# Reading an antibody interface on a bacterial lipoprotein, one mutation at a time

The target was a putative periplasmic or secreted lipoprotein from bacteria, possibly a single domain of it. The binder was an antibody Fv, made of a heavy and a light variable domain. The complexes here are predicted structures, and the verdicts on binding are computed from them; neither was measured in a laboratory.

Target sequence: MPKRYTSRELIKLAEEYGWELVSVKGDHHNFKHQESRFVVTIVHPQKDVPIGRAVNTVKKIKLEVK

Starting design, heavy then light: VH: QVQLQESGPGLVKPSETLSLTCTVSGGSISSKYRYLGWIRQPPGKGLEWIGSIDHNGRTYYNPSLKSRVTISVDTSKNQFSLKMNSMTAADTAVYYCARLQAIVSEDGNVIKSNYLNYWGQGTLVTVSS VL: QSALTQPPSVSGAPGQRVAISCTGSSADILGGDFIHWYQQLPRTAPKLLIYGNGLWSSGVPDRFSGSQSGTSASLVITGLQPEDEADYFCQSLEIKDFINVFGTGTKVTVL

The predicted pose of the binder on its target:
């Protein structure tokens, strides 16, 4: 079973991997990392992030995708 | 991880110029929407922003200090500096360097805020004869 | 003059809730849309605690939360712990002149 994430857990993971908040539009929080081409968008607050979105977001945060 | 370290003299005579350097390691010093800044804290007192410098070399200063302060960057050494002229006893404080991250509009064109996500350890500067 | 005013001190017993207000002296103080919070443990540098729209910096426990309304912001610590004894500062960017303003600071004492 894939781990289920809250938006807070995803933001904590982003912080741990050096992602920095660069903009906010409504509940959409946009993060960037100097070593990544992606913008990571986390909807916050969200108690239960859809599993597919969470898996993809975690891979981007951990720099596991190109 | 990004780390910042202040260096410079701990003692300055009245009327002389304070000169401090901050060395940045674990990341590049120059980046869009990131600022480098100096903050001070007199013993037992609050925090006072002195000024910041952006990736293009544009400086922003606290109006109360602007006439005496110069901030500059040496990207080849990953360092930035503070010079503060005409020091008095009132300038005795712990001096911190910091890196600031801007929060911008969705289109990237308008600065909305900034926060200080990395701080140096601080260096005490005493102004005494 | 832009200013951020905080109570000089607040106190609580372990497990209690404390709240620290941060109030701007004018509407211009919140022109950046955000109030950020820093914790300064005794004899250490400040560190980022709460930033942006109430986000937690790395390592910050869930018992800390931030909120903002109008020209005022609040930092709340629920379930107060002895290690929360520190000074707390709010901060904002005054956009018009690009001036960073720190709050006056609040000492939290755990009884």
């Amino acid at each position: 079973m894939p781990k289920r994430y809250t938006s807070r857990e995803l933001i904590k993971l982003a912080e741990e991997y050096g992602w920095e908040l660069v903009s906010v539009k409504g509940d959409h929080h946009n993060f960037k990392h100097q070593e990544s081409r992606f913008v990571v968008t986390i909807v916050h607050p969200q108690k239960d992030v859809p599993i597919g979105r969470a898996v993809n977001t975690v891979k981007k945060i951990k720099l596991e995708v190109k | 991880q990004v780390q910042l370290q202040e260096s410079g003299p701990g003692l300055v005579k009245p009327s002389e110029t304070l000169s401090l350097t901050c060395t940045v390691s674990g990341g590049s010093i120059s980046s869009k929407y990131r600022y480098l800044g100096w903050i001070r804290q007199p013993p037992g007192k609050g925090l006072e922003w002195i000024g910041s410098i952006d990736h293009n070399g544009r400086t922003y200063y606290n109006p109360s200090l602007k006439s005496r302060v110069t901030i500059s960057v040496d990207t080849s050494k990953n360092q930035f500096s503070l010079k503060m002229n005409s020091m008095t006893a009132a300038d005795t404080a712990v001096y911190y360097c910091a890196r600031l991250q801007a929060i911008v509009s969705e289109d990237g064109n308008v600065i909305k805020s900034n926060y200080l996500n990395y701080w140096g350890q601080g260096t005490l500067v005493t102004v005494s004869s | 003059q832009s200013a951020l005013t905080q109570p000089p001190s607040v106190s609580g017993a372990p497990g209690q809730r404390v709240a620290i207000s941060c109030t701007g002296s004018s509407a211009d103080i919140l022109g950046g849309d955000f109030i950020h919070w820093y914790q300064q443990l005794p004899r250490t540098a400040p560190k980022l605690l709460i930033y942006g729209n109430g986000l937690w910096s790395s390592g910050v426990p869930d018992r800390f939360s931030g909120s903002q309304s109008g020209t005022s912001a609040s930092l709340v610590i629920t379930g107060l712990q002895p290690e929360d004894e520190a000074d707390y500062f709010c901060q904002s960017l005054e956009i018009k002149d690009f001036i960073n303003v720190f709050g006056t600071g609040t000492k939290v004492t755990v009884l």

Residues are counted straight along each chain, not by an antibody numbering scheme.

The site combined one face of a helix, with R8, I11, K12 and E15, and neighbouring strands running through E20 to K25 and H29 to K32. Loop residues H33, Q34 and H44 lay at its edges. It was a mixed surface: acidic at E15 and E20, greasy around L21, V22, V24 and F31, and basic at R8, K25 and K32.

In the starting model, the heavy chain covered E20 and the strand after it, mostly through CDR-H3. The light chain covered the helix and the greasy patch, with L55 on L21, H29, F31 and H44, and Y51 on E15 and L21. That design was the first reference, and each trial was compared with the reference of the moment.

## Trial 1: heavy N117R

Heavy N117R was a predicted gain for binding, and it became the new reference. N117, in CDR-H3, had made a hydrogen bond to target E20. R117 formed salt bridges with both E15 and E20, while heavy Y115 gained a hydrogen bond to E20. Heavy R34 and R99 gave up their own salt bridges with E20, and light V60 lost a backbone hydrogen bond to R8. A likely reason for the gain is that a positive side chain suited a spot between two acids.

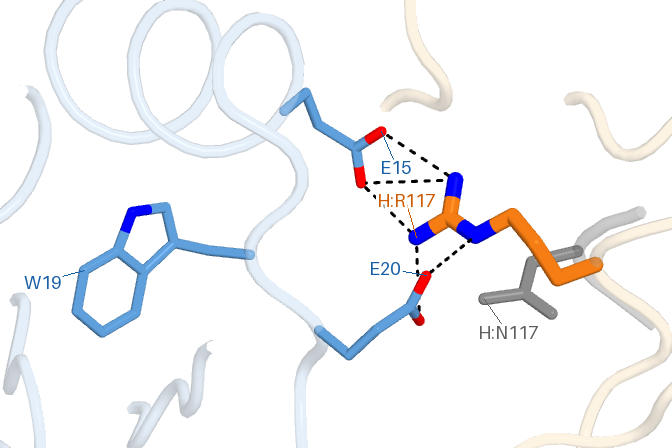
Heavy N117R in close-up, with the old side chain in gray, the new one in orange and target residues E15, W19 and E20 in blue. Each close-up shows one of several predicted models, with close polar atoms joined by dashes; the text goes by what most predictions agree on, which may be fewer bonds.

## Trial 2: light L55R

For the light L55R variant, the interface with the target was predicted to bind worse, so the reference stayed. L55, in CDR-L2, had packed against I11, L21, H29 and F31. R55 touched only H44, and the whole modelled pose shifted. Heavy V104 lost its backbone pairing with V22, although heavy Y33 found new contacts on S23 and K25. The probable cause is that a long, charged side chain was a poor substitute for leucine on a greasy patch.

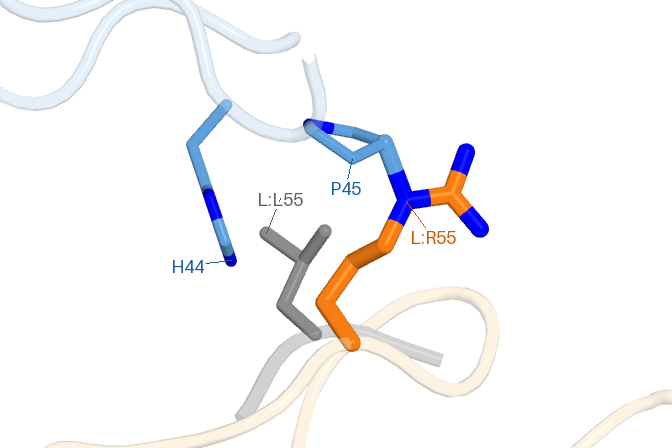
Light L55R, with the old binder laid onto the new pose and target residues H44 and P45 shown.

## Trial 3: heavy Y33H + light Y51Q

Together, heavy Y33H and light Y51Q were predicted to compromise affinity for the target severely, and the reference was kept. Y33, in CDR-H1, had packed on V22; H33 held no stable contact. Light Y51, a framework residue beside CDR-L2, had bonded to E15 and packed on E15 and L21. Q51 kept the hydrogen bond and the contact with L21 but lost the packing on E15. Both mutations removed an aromatic phenol ring, which may have cost contact area, but the pair cannot say which loss mattered more.

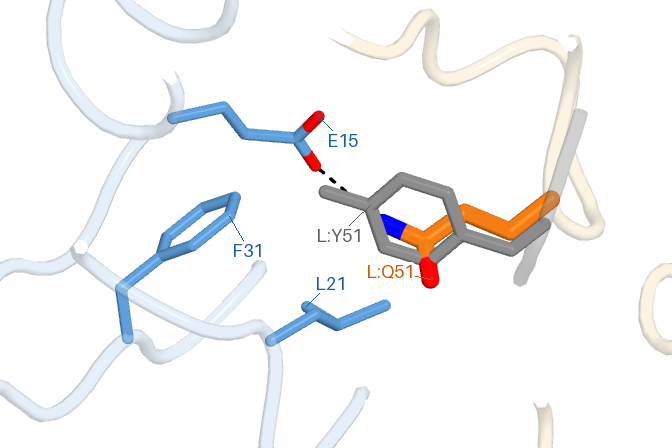
Light Y51Q in close-up, with target residues E15, L21 and F31.

## Trial 4: heavy R117N + light N53K

The pair heavy R117N and light N53K was a predicted loss for binding, and the reference was unchanged. N117 returned to a lone hydrogen bond with E20, giving up the salt bridges to E15 and E20. In CDR-L2, N53 had only grazed the target, whereas K53 packed on V24. Heavy R34 and R99 resumed their salt bridges with E20, yet the computed verdict still fell. Losing the positive charge between E15 and E20 is a plausible reason, though the mutations were not separated.

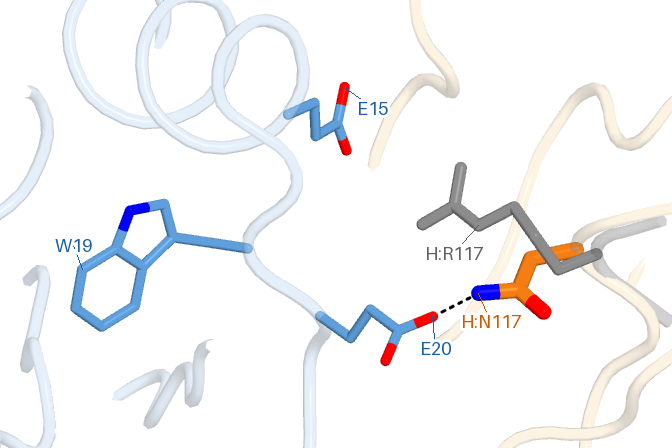
Heavy R117N in close-up, with target residues E15, W19 and E20.

## Trial 5: light L55N

For the light L55N variant, the interface with the target was predicted to bind far worse, and the reference stood. L55 had rested on I11, L21, H29 and F31. With N55, the model could not place the interface reliably, so its new contacts are best left unread. Asparagine is smaller than arginine but also polar, so the likely problem was again the loss of a greasy side chain from a greasy patch.

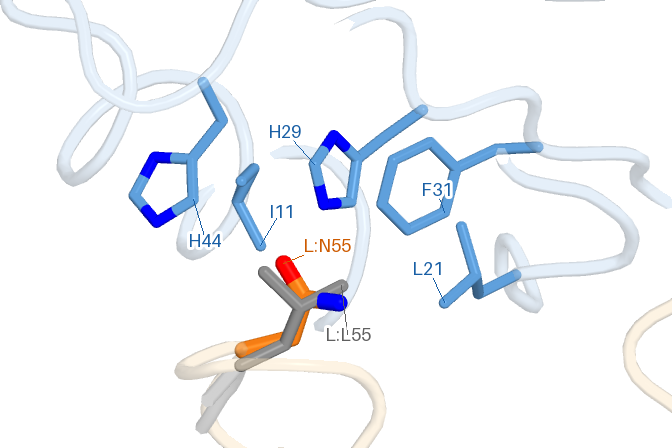
Light L55N in close-up, with target residues I11, L21, H29, F31 and H44.

## Trial 6: heavy A102R

The heavy A102R mutation was predicted to compromise affinity for the target, and the reference held. A102, in CDR-H3, had made only marginal contact with L21 and V22, and R102 did no better. Around it, heavy R117 lost its salt bridge with E20 and Y115 its hydrogen bond there, while heavy R34 and R99 took up E20 instead. One inference is that a bulky charge beside two greasy residues brought no useful partner and disturbed its neighbours.

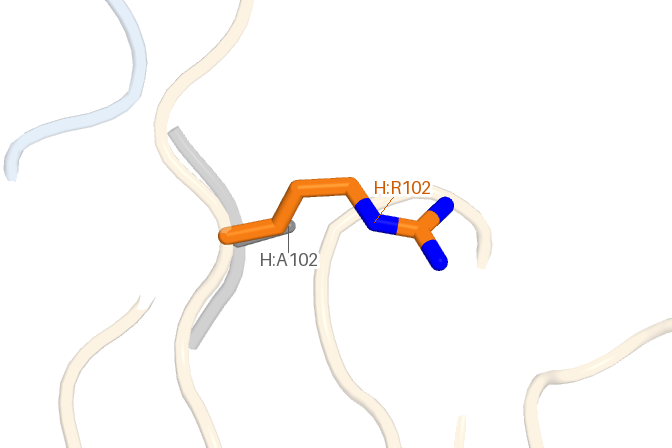
Heavy A102R in close-up, with no target residue near enough to be drawn.

## Trial 7: light F34W + light Y51I

The pair light F34W and light Y51I was a large predicted loss for binding, and the reference remained. In CDR-L1, F34 had packed on V24, and W34 reached L21 as well. At position 51, isoleucine dropped the hydrogen bond to E15 and kept only slight contact with E15 and L21. Heavy R117 and Y115 also lost their bonds to E20. Isoleucine is greasy but has no hydroxyl, which may explain part of the damage; the share due to F34W is unknown.

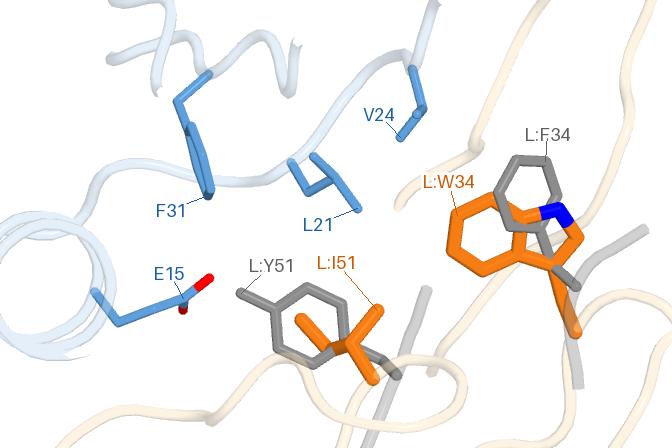
Light Y51I and light F34W in close-up, with target residues E15, L21, V24 and F31.

## Trial 8: heavy S31Y

For the heavy S31Y variant, the interface with the target was predicted to bind better, and this design became the reference. S31, in CDR-H1, had made no lasting contact. Y31 packed on Q34, in a loop at the edge of the site, and light N53 gained a hydrogen bond to H29. The simplest inference is that a large aromatic side chain covered target surface that serine was too small to reach.

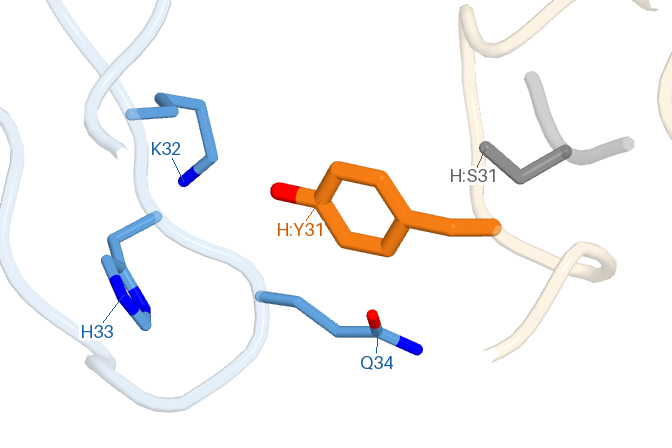
Heavy S31Y in close-up, with target residues K32, H33 and Q34.

## Trial 9: light L55S

The light L55S mutation was predicted to compromise affinity for the target severely, so the reference kept its place. L55 now packed on L21, H29 and H44; S55 made only faint contact with those residues and I11. On the heavy chain, R117 lost its packing and salt bridge with E20, and Y115 lost its hydrogen bond there. Serine is small and polar, so it probably left the greasy patch poorly filled.

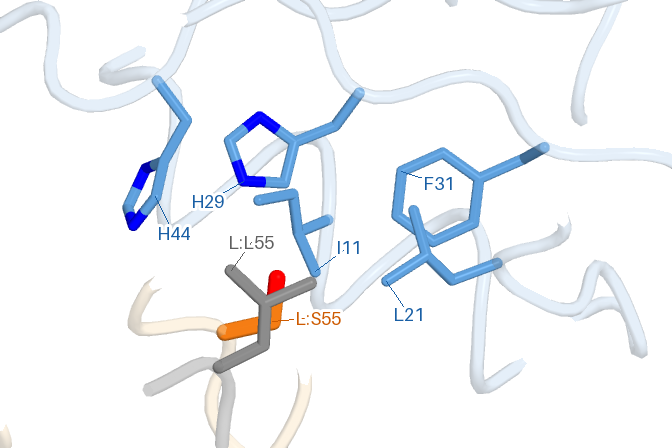
Light L55S in close-up, with target residues I11, L21, H29, F31 and H44.

## Trial 10: light Y51E + light N53G

Light Y51E with light N53G was a large predicted loss for binding, leaving the reference as it was. Y51 had bonded to E15 and packed on E15 and L21, and N53 had bonded to H29. The variant's placement on the target was too uncertain to assign new contacts. A negative charge introduced where tyrosine had met E15 would be expected to repel it, but the effect of N53G cannot be separated.

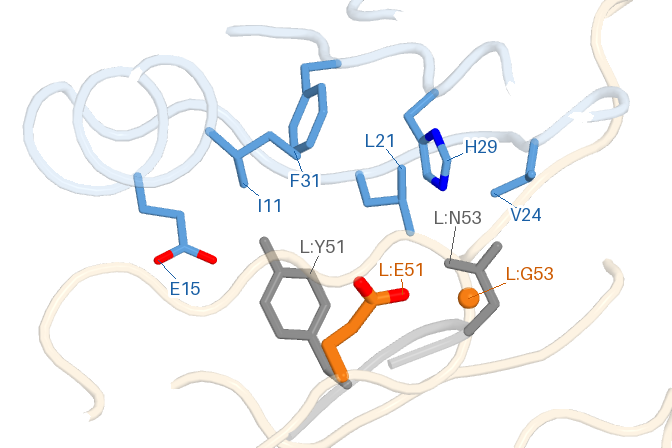
Light Y51E and light N53G, laid onto the earlier design's pose, with target residues I11, E15, L21, V24, H29 and F31.

## Trial 11: heavy S105L + light L55N

For the variant with heavy S105L and light L55N, the interface with the target was predicted to bind far worse, and the reference stayed put. S105, in CDR-H3, had only brushed S23, while L55 had packed on L21, H29 and H44. Again the model offered no dependable placement. L55N had already been predicted to do great harm alone, in an earlier reference, so it probably contributed here; S105L remains unjudged.

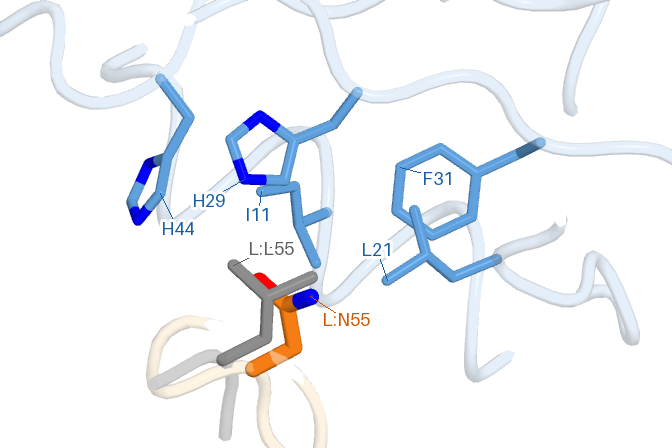
Light L55N in close-up, with target residues I11, L21, H29, F31 and H44.

## Trial 12: heavy Y115H + heavy R117D

Heavy Y115H and heavy R117D together were predicted to compromise affinity for the target severely, and the reference was retained. Y115 had packed on E20 and L21, with its side chain bonding to E20 and to the backbone of L21; H115 held nothing steadily. R117 had bridged E15 and E20, whereas D117 placed a negative charge near E20. Like charges repel, a likely part of the cost, although the loss of Y115 came with it.

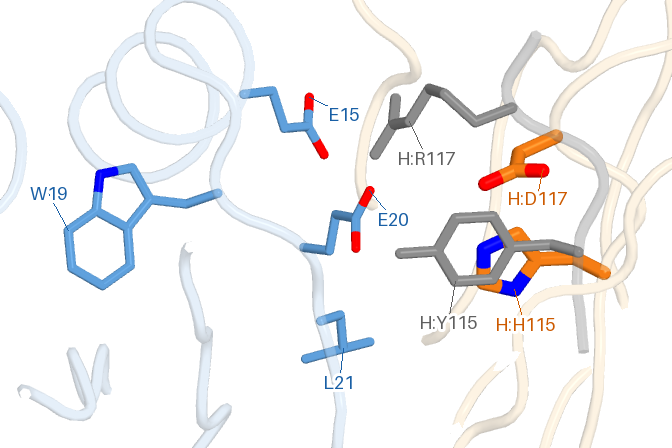
Heavy R117D and heavy Y115H in close-up, with target residues E15, W19, E20 and L21.

## Trial 13: heavy Y115W + light S57Y

The pair heavy Y115W and light S57Y was a predicted loss for binding, and the reference did not change. W115 still packed on L21 but lost contact with E20 and the hydrogen bond to the backbone of L21. In CDR-L2, residue 57 stayed at the margin of E15 before and after. Heavy R117 also let go of E20. Tryptophan keeps an aromatic surface but lacks tyrosine's hydroxyl, which may account for some of the loss.

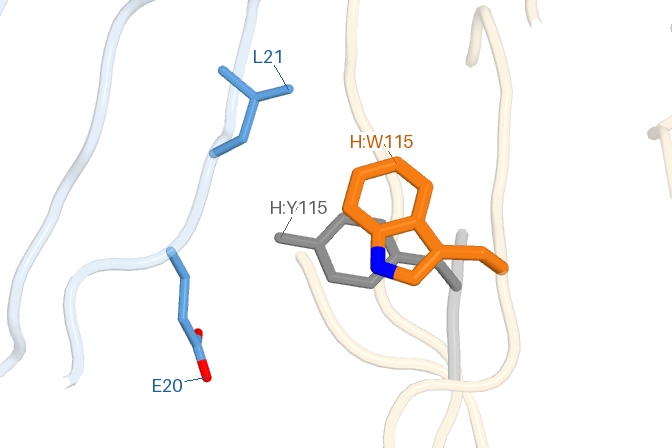
Heavy Y115W in close-up, with target residues E20 and L21.

## Trial 14: light S58D

For the light S58D variant, the interface with the target was predicted to bind worse, and the reference was kept. The backbone of S58, in CDR-L2, had bonded to E15. D58 lost that bond and sat loosely near E15 and E16, while light N53 lost its bond to H29. An added negative charge beside two glutamates is the probable trouble.

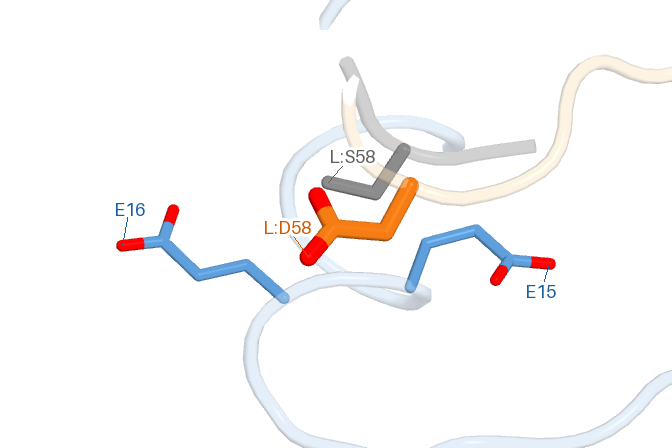
Light S58D in close-up, with target residues E15 and E16.

## Trial 15: light G52S

The light G52S mutation was predicted to compromise affinity for the target, so the reference carried on. G52, in CDR-L2, had skimmed L21; S52 skimmed L21 and V24. No important contact was seen to disappear, so the contacts do not explain this result.

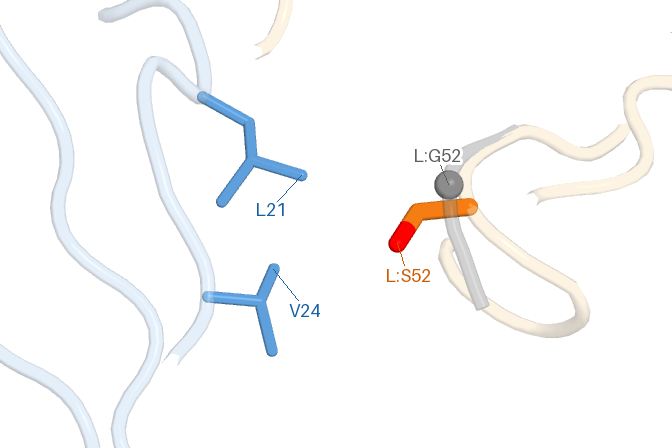
Light G52S in close-up, with target residues L21 and V24.

## Trial 16: heavy E106P + light N53K

Heavy E106P with light N53K was a predicted gain for binding, and the pair was carried into the new reference. E106, in CDR-H3, had packed on K25 and formed a salt bridge with it; P106 kept only the packing. Light N53 exchanged its hydrogen bond to H29 for K53 packing on V24. Since a salt bridge and a hydrogen bond both vanished, the contacts do not readily explain the gain, nor do they divide the credit.

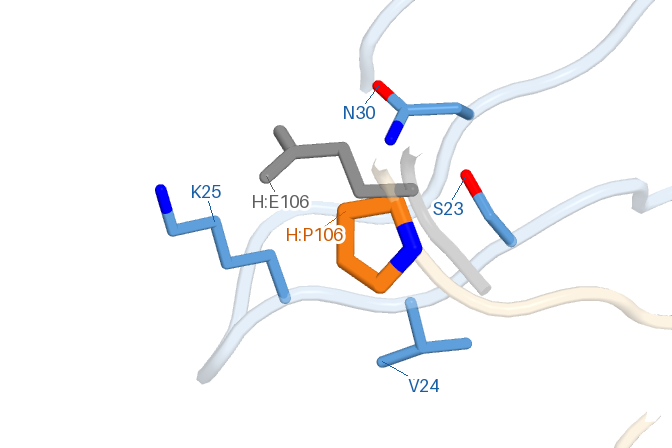
Heavy E106P in close-up, with target residues S23, V24, K25 and N30.

## Trial 17: heavy R34Y + heavy Q101T

For the variant with heavy R34Y and heavy Q101T, the interface with the target was predicted to bind better, and it became the reference. R34, in CDR-H1, had bonded to Q34; Y34 only lightly touched it. In CDR-H3, T101 packed on E20 as Q101 had. Nearby, heavy S28 gained a hydrogen bond to Q34 and heavy I103 packed on V22. Those new contacts may have compensated for the lost arginine bond, but the two mutations were not tested apart.

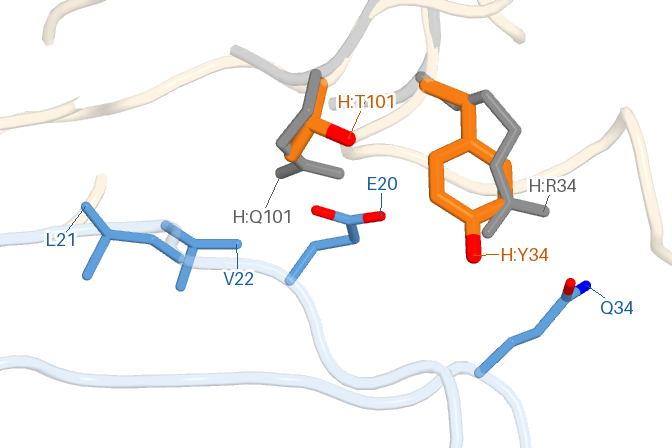
Heavy Q101T and heavy R34Y in close-up, with target residues E20, L21, V22 and Q34.

## Trial 18: light Y51G

The light Y51G mutation was predicted to compromise affinity for the target severely, and the reference stayed. Y51 had bonded to E15 and packed on E15 and L21. G51 held no lasting contact, the modelled pose moved, and heavy Y115 lost its grip on E20. Glycine has no side chain to replace the ring or the hydroxyl, the likely root of the loss.

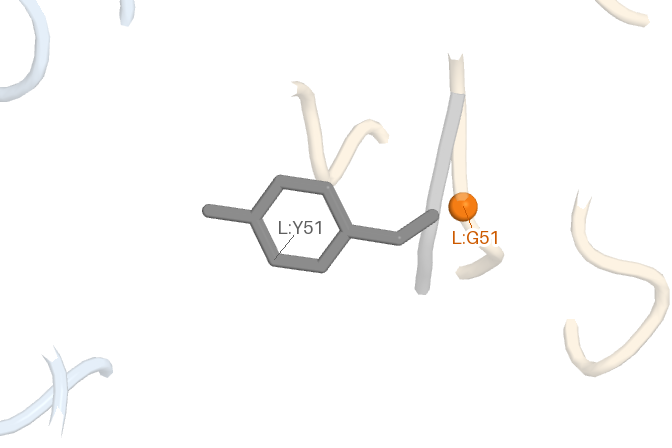
Light Y51G, with the old binder laid onto the new pose and no target residue near enough to be drawn.

## The final design

The best design overall was the one from trial 17. It carried heavy S31Y, R34Y, Q101T, E106P and N117R, plus light N53K, and was predicted to bind far better than the starting design.

Final design, heavy then light: VH: QVQLQESGPGLVKPSETLSLTCTVSGGSISYKYYYLGWIRQPPGKGLEWIGSIDHNGRTYYNPSLKSRVTISVDTSKNQFSLKMNSMTAADTAVYYCARLTAIVSPDGNVIKSNYLRYWGQGTLVTVSS VL: QSALTQPPSVSGAPGQRVAISCTGSSADILGGDFIHWYQQLPRTAPKLLIYGKGLWSSGVPDRFSGSQSGTSASLVITGLQPEDEADYFCQSLEIKDFINVFGTGTKVTVL

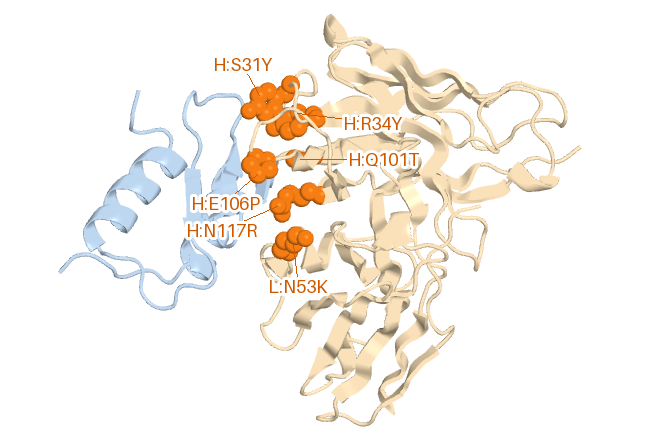
The whole final complex, with the target in pale blue, the binder in pale orange and the side chains that differ from the start as orange spheres.

## What this target wants from a binder

The predictions favored a positive side chain at heavy 117, facing E15 and E20. Arginine there was a gain over asparagine when tested alone, and both pairs that removed it were predicted to lose. Negative charge near these acids is best avoided: S58D lost on its own, and R117D and Y51E each belonged to a pair that lost heavily.

Light 55 called for a greasy side chain. Arginine, asparagine and serine each lost there as single mutations, so polar or charged replacements look unwise against I11, L21 and H29.

Light 51 favored tyrosine, which combined an aromatic ring with a hydrogen bond to E15. Glycine alone was severely damaging; glutamine, isoleucine and glutamate also fared badly, though always alongside another mutation. Heavy 115 appeared to want tyrosine too, for E20 and L21, but both replacements there were tested in pairs.

At the edge, heavy 31 rewarded a large aromatic residue against Q34. Heavy 102 did not welcome arginine, and light 52 was better left as glycine, for reasons the contacts did not reveal.

Heavy P106 with light K53, and heavy Y34 with heavy T101, are best treated as favorable pairs rather than four separate lessons. They also carry a caution: a design could lose a visible salt bridge or hydrogen bond and still be predicted to improve, so counting bonds alone is a poor guide to this surface.